Target, a sugar O-acetyltransferase from Limosilactobacillus: MKTEKEKMLAGEVFNVYDPELVKERQYARQLVERFNALGEMNPTASNTVIRQLFGHVGEKCEVHPQFKCDYGYNIYVDDDFFANYDCVMLDVSPIRLGKHCLLGPRVQIYTVNHPLDPQLRCNGAYGQSKDVTIGDDAWIGSDSIIAGNSAKVIKKLYCLKYS

Starting binder, a 72-residue minibinder: GEFERLSDEELKNLLRELVEIVSKRLLTKEERAKGREVILVLERRGPAATDYELVNYFIALANKRAEEARRQ

Backbone model:
Amino acid sequence: MKTEKEKMLAGEVFNVYDPELVKERQYARQLVERFNALGEMNPTASNTVIRQLFGHVGEKCEVHPQFKCDYGYNIYVDDDFFANYDCVMLDVSPIRLGKHCLLGPRVQIYTVNHPLDPQLRCNGAYGQSKDVTIGDDAWIGSDSIIAGNSAKVIKKLYCLKYS
Amino acid sequence: GEFERLSDEELKNLLRELVEIVSKRLLTKEERAKGREVILVLERRGPAATDYELVNYFIALANKRAEEARRQ
């Protein structure tokens, strides 16, 4: 029997109000609020919070506040990662970024979408997600939106996968 | 580093030179590394220093060339 978390991570329809998932999002929100409150003047403390929040952080990681995510633990960034101001990563499924990735300001990466079934979609209590993988040396320009179901830029520029 | 001593305009001119190159061919590994470092220095200086239209244009061209090379 799959838990709602197991369904979520498998890309199956899952209940977003499941108590375990709610608790995990609340924990991530606490870390995100701490990171954003530290601001630009506390880079060592900020980096420590990012390393607690993300599922993996390689060598050298620079993330500028403000930042937002759902779980944090589904975000995997490899070495020499840079993300400028106001990035959003809705990591309902894993978001994996390779080495030397550069995100401009206001880049948004979404893994979550509404279910394909119209009745489940109308309810609003259900989600469905797909992993986003971005290879090494990816550059994503400011204001780009990357959606998990196709990894497309919906409004502006998108990054090509190199791996 | 080397680029951190340059003015905002000097950095943008380096990026314009790279735009000229990438408009014609795929960037070499060294040219790509240079472009990345120049962008990072500009981005760290903030929105007044960063010409996001120039940066996004360079990124779009670089990504287009990389996609073309991968499909070959």

The site consisted mostly of target loops, with Glu62 and Phe82 contributed by strands. The binder's second helix lay against Asp80, Phe82, Asn84, His100 and Leu102, its third reached Pro105, Gly141 and Ser142, and both met Trp139. All structures and binding effects here were computed, and none was tested experimentally.

## Design 1: R36L

The binder's Arg36, in helix 2, formed a salt bridge with the target's Asp80, hydrogen-bonded to the backbone of Asp80 and His100, and packed against His100 and Trp139. With leucine there, the binder was predicted to bind far more weakly, and no reliable binding geometry emerged. Leucine probably lacked the reach and polarity to replace those interactions.

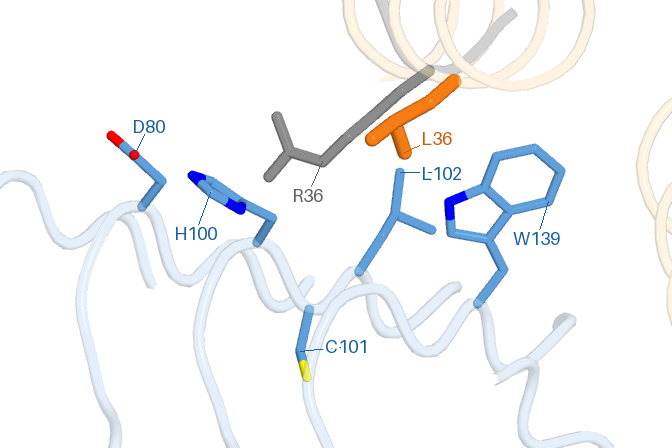
R36L near Asp80, His100 and Trp139, with the old side chain gray, the new one orange and target residues blue. Here and below, any dashes link polar atoms that lie close in one sampled model; the discussion ignores those that don't recur across predictions.

## Design 2: E67K

Glu67, in binder helix 3, only grazed the target's Tyr158. Reversing its charge was expected to leave affinity about the same. The binder shifted position, but lysine found no lasting partner.

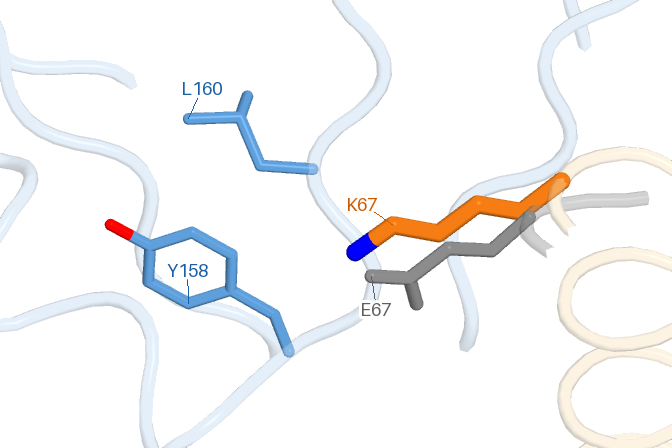
E67K beside the target's Tyr158 and Leu160.

## Design 3: E67R

Arginine was next to replace Glu67 and its faint contact with Tyr158. Predicted binding was essentially unchanged. Arginine also failed to engage the target, suggesting that charge mattered little at this peripheral position.

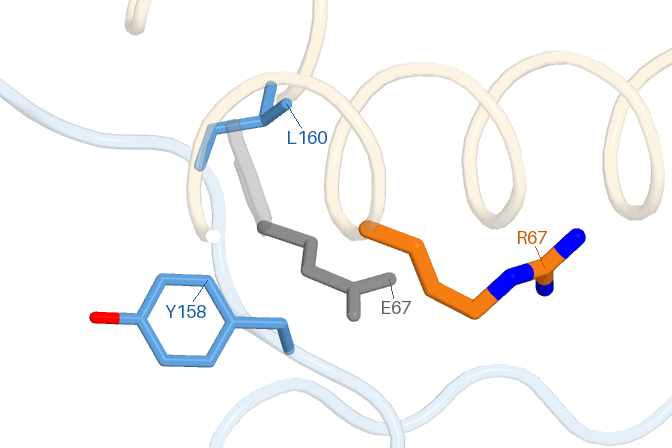
E67R with target residues Tyr158 and Leu160.

## Design 4: E43Y

In binder helix 2, Glu43 rested on the target's Phe82 and hydrogen-bonded to Asn84. Tyrosine was predicted to stabilize the complex greatly, and this design became the current lead. The hydrogen bonding disappeared, but the ring packed against Phe82, Asn84, Leu102, Gly104 and Pro105, while the binder's Ile59 gained contact with Gly141. An aromatic ring likely suited this largely nonpolar patch better than a carboxylate, which is costly to strip of water.

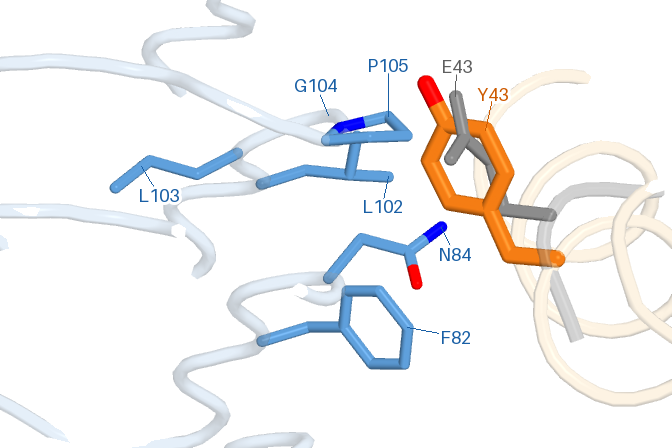
E43Y among the target's Phe82, Asn84, Leu102, Gly104 and Pro105.

## Design 5: A60I

Ala60, in binder helix 3, lay against the target's Leu160. Isoleucine made no appreciable difference to predicted affinity. Despite its size, it held no consistent target contact, so the added bulk apparently buried nothing useful.

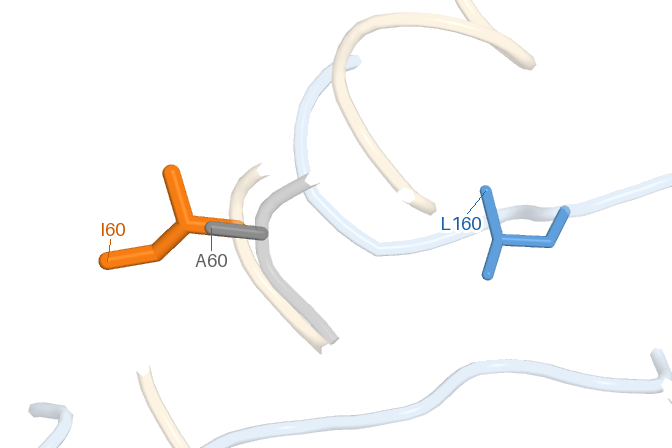
A60I next to the target's Leu160.

## Design 6: R36T

Threonine replaced the binder's Arg36, which linked Asp80, His100 and Trp139. This substitution was expected to reduce affinity. Thr36 touched Leu102 and hydrogen-bonded to Trp139, but lost Asp80 and the packing on His100 and Trp139. It was probably too short to fill the space.

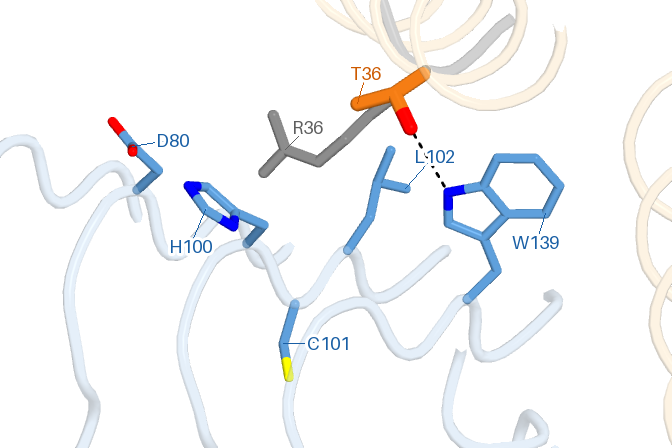
R36T with the target's Asp80, His100, Leu102 and Trp139.

## Design 7: Y52S

The binder's Tyr52, in helix 3, packed against the target's Pro105. The serine version was predicted to bind more tightly and took over as the current lead, keeping Tyr43. Ser52 merely brushed Ser142, but the binder's Asn56 now packed on Tyr158 and its Tyr57 on Tyr162. Removing the bulky ring may have let helix 3 settle more favorably.

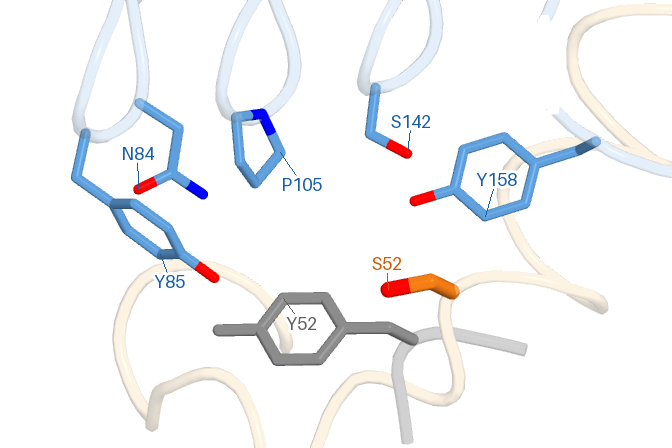
Y52S near the target's Pro105, Ser142 and Tyr158.

## Design 8: I59P

Ile59, within binder helix 3, contacted the target's Trp139 and Gly141. Proline was predicted to destabilize the complex severely. It retained only Trp139, and the binder's Tyr43 lost Asn84, Leu102 and Pro105, although Arg36, Ile39 and Thr50 picked up contacts. Proline cannot donate a backbone hydrogen bond, so it likely distorted the helix and disturbed the wider interface.

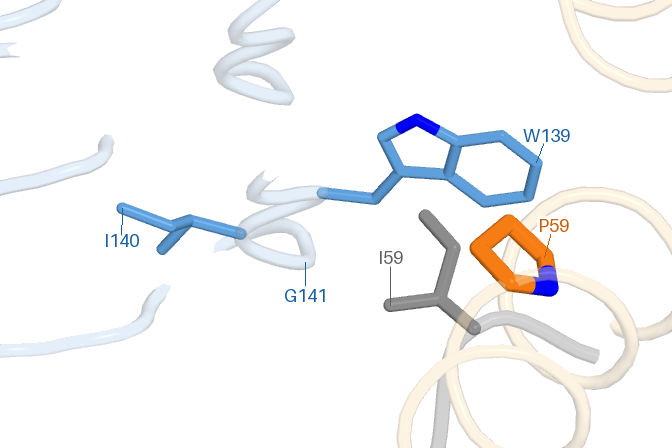
I59P beside the target's Trp139 and Gly141.

## Design 9: L40M

Leu40, in binder helix 2, sat against the target's Phe82 and Leu102. With methionine, expected affinity stayed roughly level. Met40 kept only Phe82, while the binder's Arg36 gained a hydrogen bond to the Cys101 backbone. Another nonpolar residue of similar size seemed adequate.

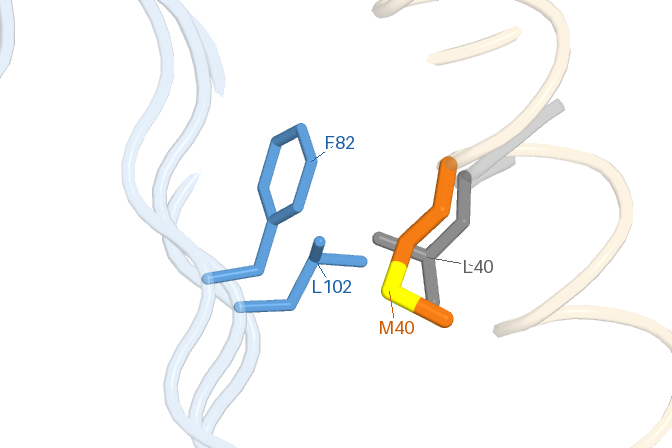
L40M facing the target's Phe82 and Leu102.

## Design 10: R36H

Histidine took the place of the binder's Arg36, with its bonds to Asp80 and His100 and its packing on Trp139. The design was predicted to bind about as tightly as the current lead, which was retained. His36 packed against His100, Leu102 and Trp139 and hydrogen-bonded to Trp139, while the binder's Asn56 lost Tyr158. Packing combined with hydrogen bonding apparently compensated for the missing salt bridge.

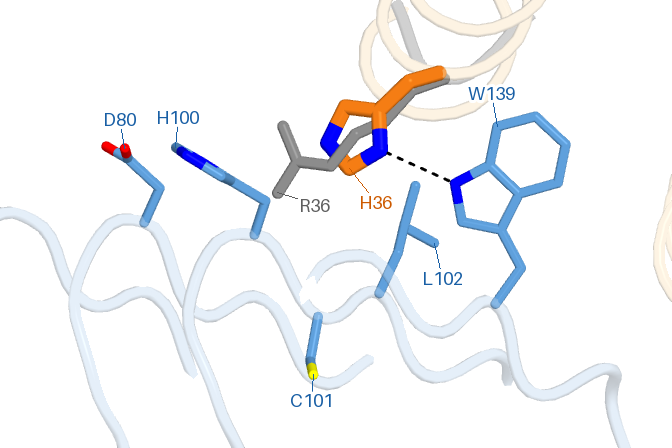
R36H amid the target's Asp80, His100, Leu102 and Trp139.

## Design 11: R32K

Arg32, in binder helix 2, hydrogen-bonded to the target's Asp137 backbone and lay on Trp139. Lysine was predicted to bind more weakly. It preserved both interactions and added Tyr162, but the binder moved, separating its Asn56 from Tyr158 and its Tyr57 from Tyr162. Arginine's flat guanidinium group may have held the orientation better.

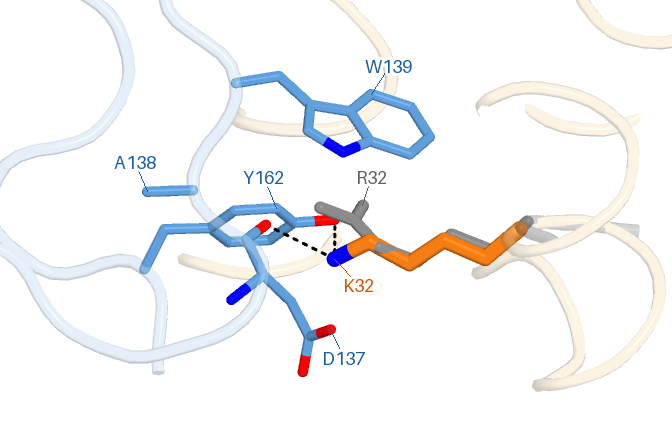
R32K with target residues Asp137, Trp139 and Tyr162.

## Design 12: E53N

The binder's Glu53, in helix 3, made only marginal contact with the target's Tyr162. Asparagine left the complex's predicted stability much as it was. Its backbone hydrogen-bonded to Tyr162, perhaps too exposed an interaction to add much.

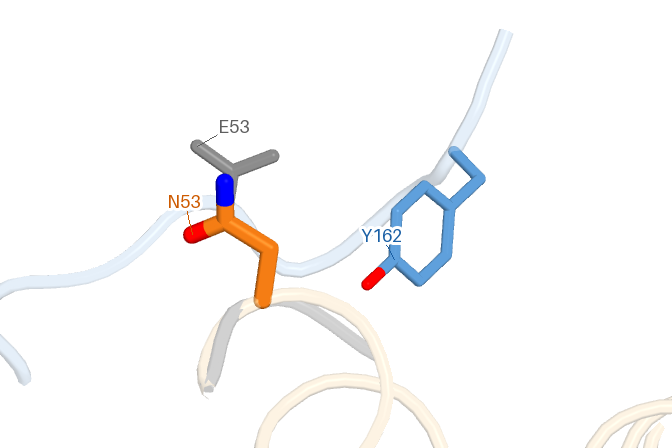
E53N alongside the target's Tyr162.

## Design 13: S52E

Ser52 of the binder was just within reach of the target's Ser142. Glutamate was expected to enhance affinity, making this design the current lead. Glu52 formed a salt bridge with Arg106 and a hydrogen bond with Tyr85, which probably outweighed repulsion from nearby Asp143. The site appeared to suit a flexible polar group better than the original ring.

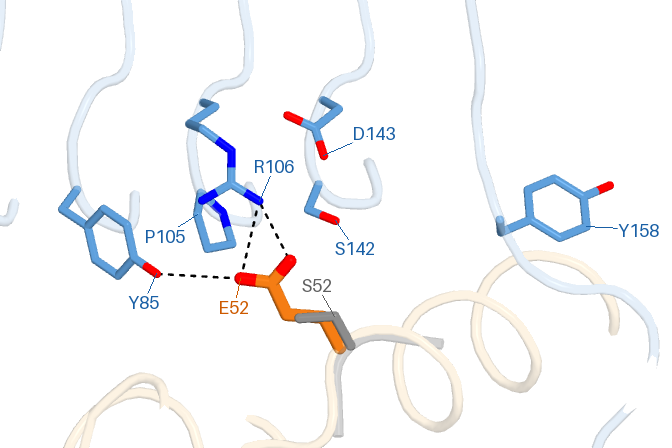
S52E near the target's Tyr85, Arg106, Ser142 and Asp143.

## Design 14: A62K

Ala62, in binder helix 3, packed against the target's Trp139. For lysine, the prediction was much weaker binding. Lys62 only skimmed Leu160, and the binder shifted: its Arg32 lost Asp137 and Trp139, and its Arg36 lost Trp139. New contacts from binder residues Arg36, Tyr43 and Asp51 did not compensate. A long, charged side chain likely could not fit where a methyl group had.

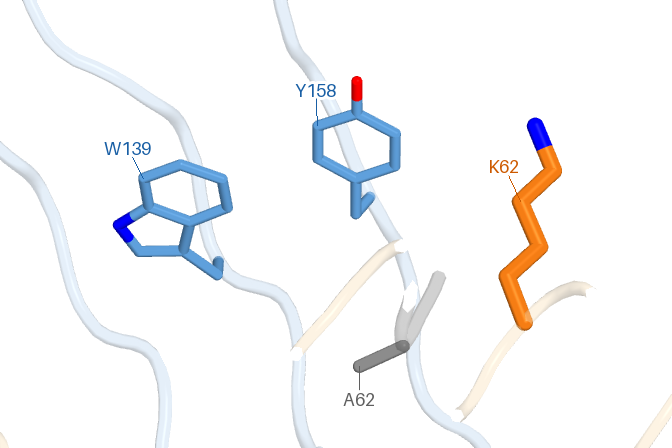
A62K by the target's Trp139 and Tyr158.

## Design 15: R71K

Arg71, at the end of binder helix 3, had no persistent target contact. Lysine was expected to be neutral for affinity. It kept the charge and likewise stayed clear of the target.

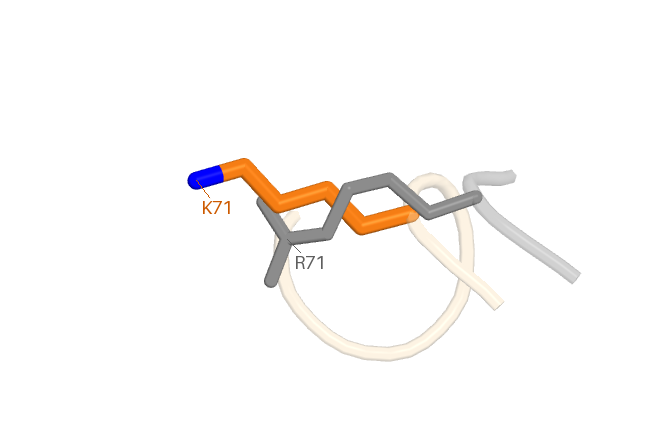
R71K, with no target residue near enough to draw.

## Design 16: R36M

Methionine was substituted for the binder's Arg36, the partner of Asp80, His100 and Trp139. The change was predicted to destabilize the complex. Met36 still packed on His100 and Trp139 but made no polar interactions. Taken with leucine, threonine and histidine, this suggested that the position needed both that packing and hydrogen bonding.

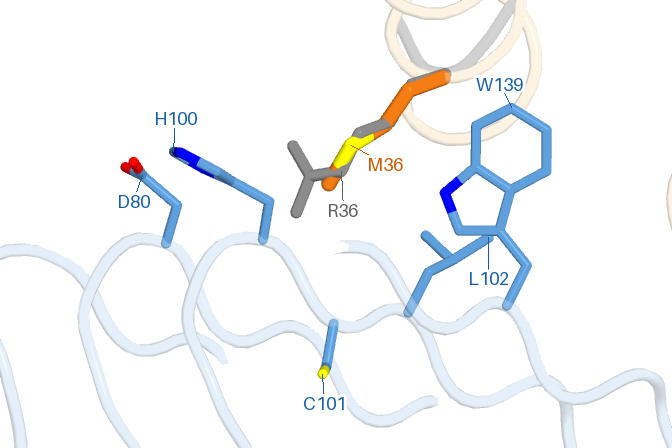
R36M with the target's Asp80, His100 and Trp139.

## Design 17: N13S

Asn13, in binder helix 1, did not regularly touch the target. Predicted affinity hardly moved with serine, presumably because it too remained outside the interface.

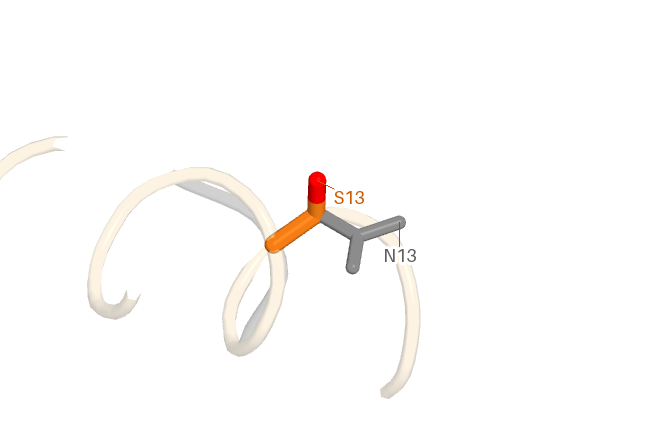
N13S, with no target residue close enough to show.

## Design 18: Y57N

The binder's Tyr57, in helix 3, leaned on the target's Leu160. The asparagine design was predicted to bind about equally well. Asn57 had no stable target contact, implying that the ring's packing contributed little.

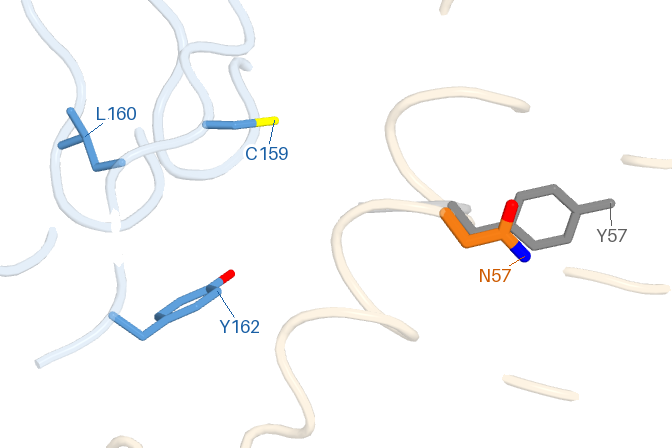
Y57N near the target's Cys159, Leu160 and Tyr162.

## The resulting binder

The best overall was design 13: GEFERLSDEELKNLLRELVEIVSKRLLTKEERAKGREVILVLYRRGPAATDEELVNYFIALANKRAEEARRQ

It carried E43Y and Y52E, the latter reached through serine. It was predicted to bind far more tightly than the starting binder, with a confidently modeled interface.

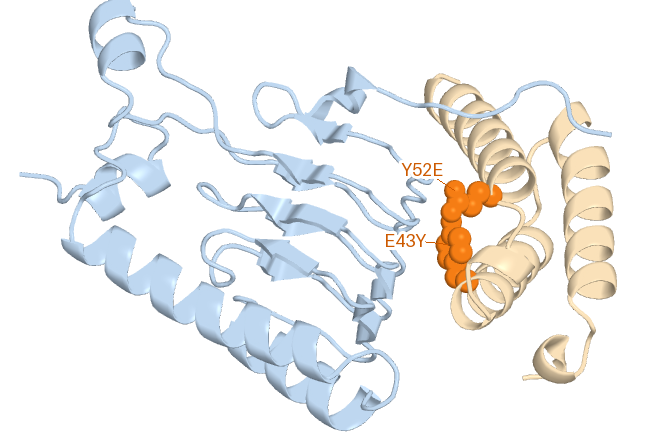
The final complex, with the target pale blue, the binder pale orange and side chains differing from the start as orange spheres.

The predictions favored an aromatic ring at binder position 43, covering the target's Phe82, Leu102 and Pro105, supported by leucine or methionine at 40. At 52 they favored glutamate, paired with the target's Arg106 and Tyr85. Around the target's Trp139, they favored arginine at 32, helix-compatible isoleucine at 59, small alanine at 62, and a residue at 36 that both packed and hydrogen-bonded, as arginine and histidine did.

Binder positions 13, 53, 57, 60, 67 and 71 tolerated the substitutions tried, without predicted gain. The choices to avoid, according to the models, were leucine, methionine or threonine at 36, lysine at 32 or 62, and proline at 59.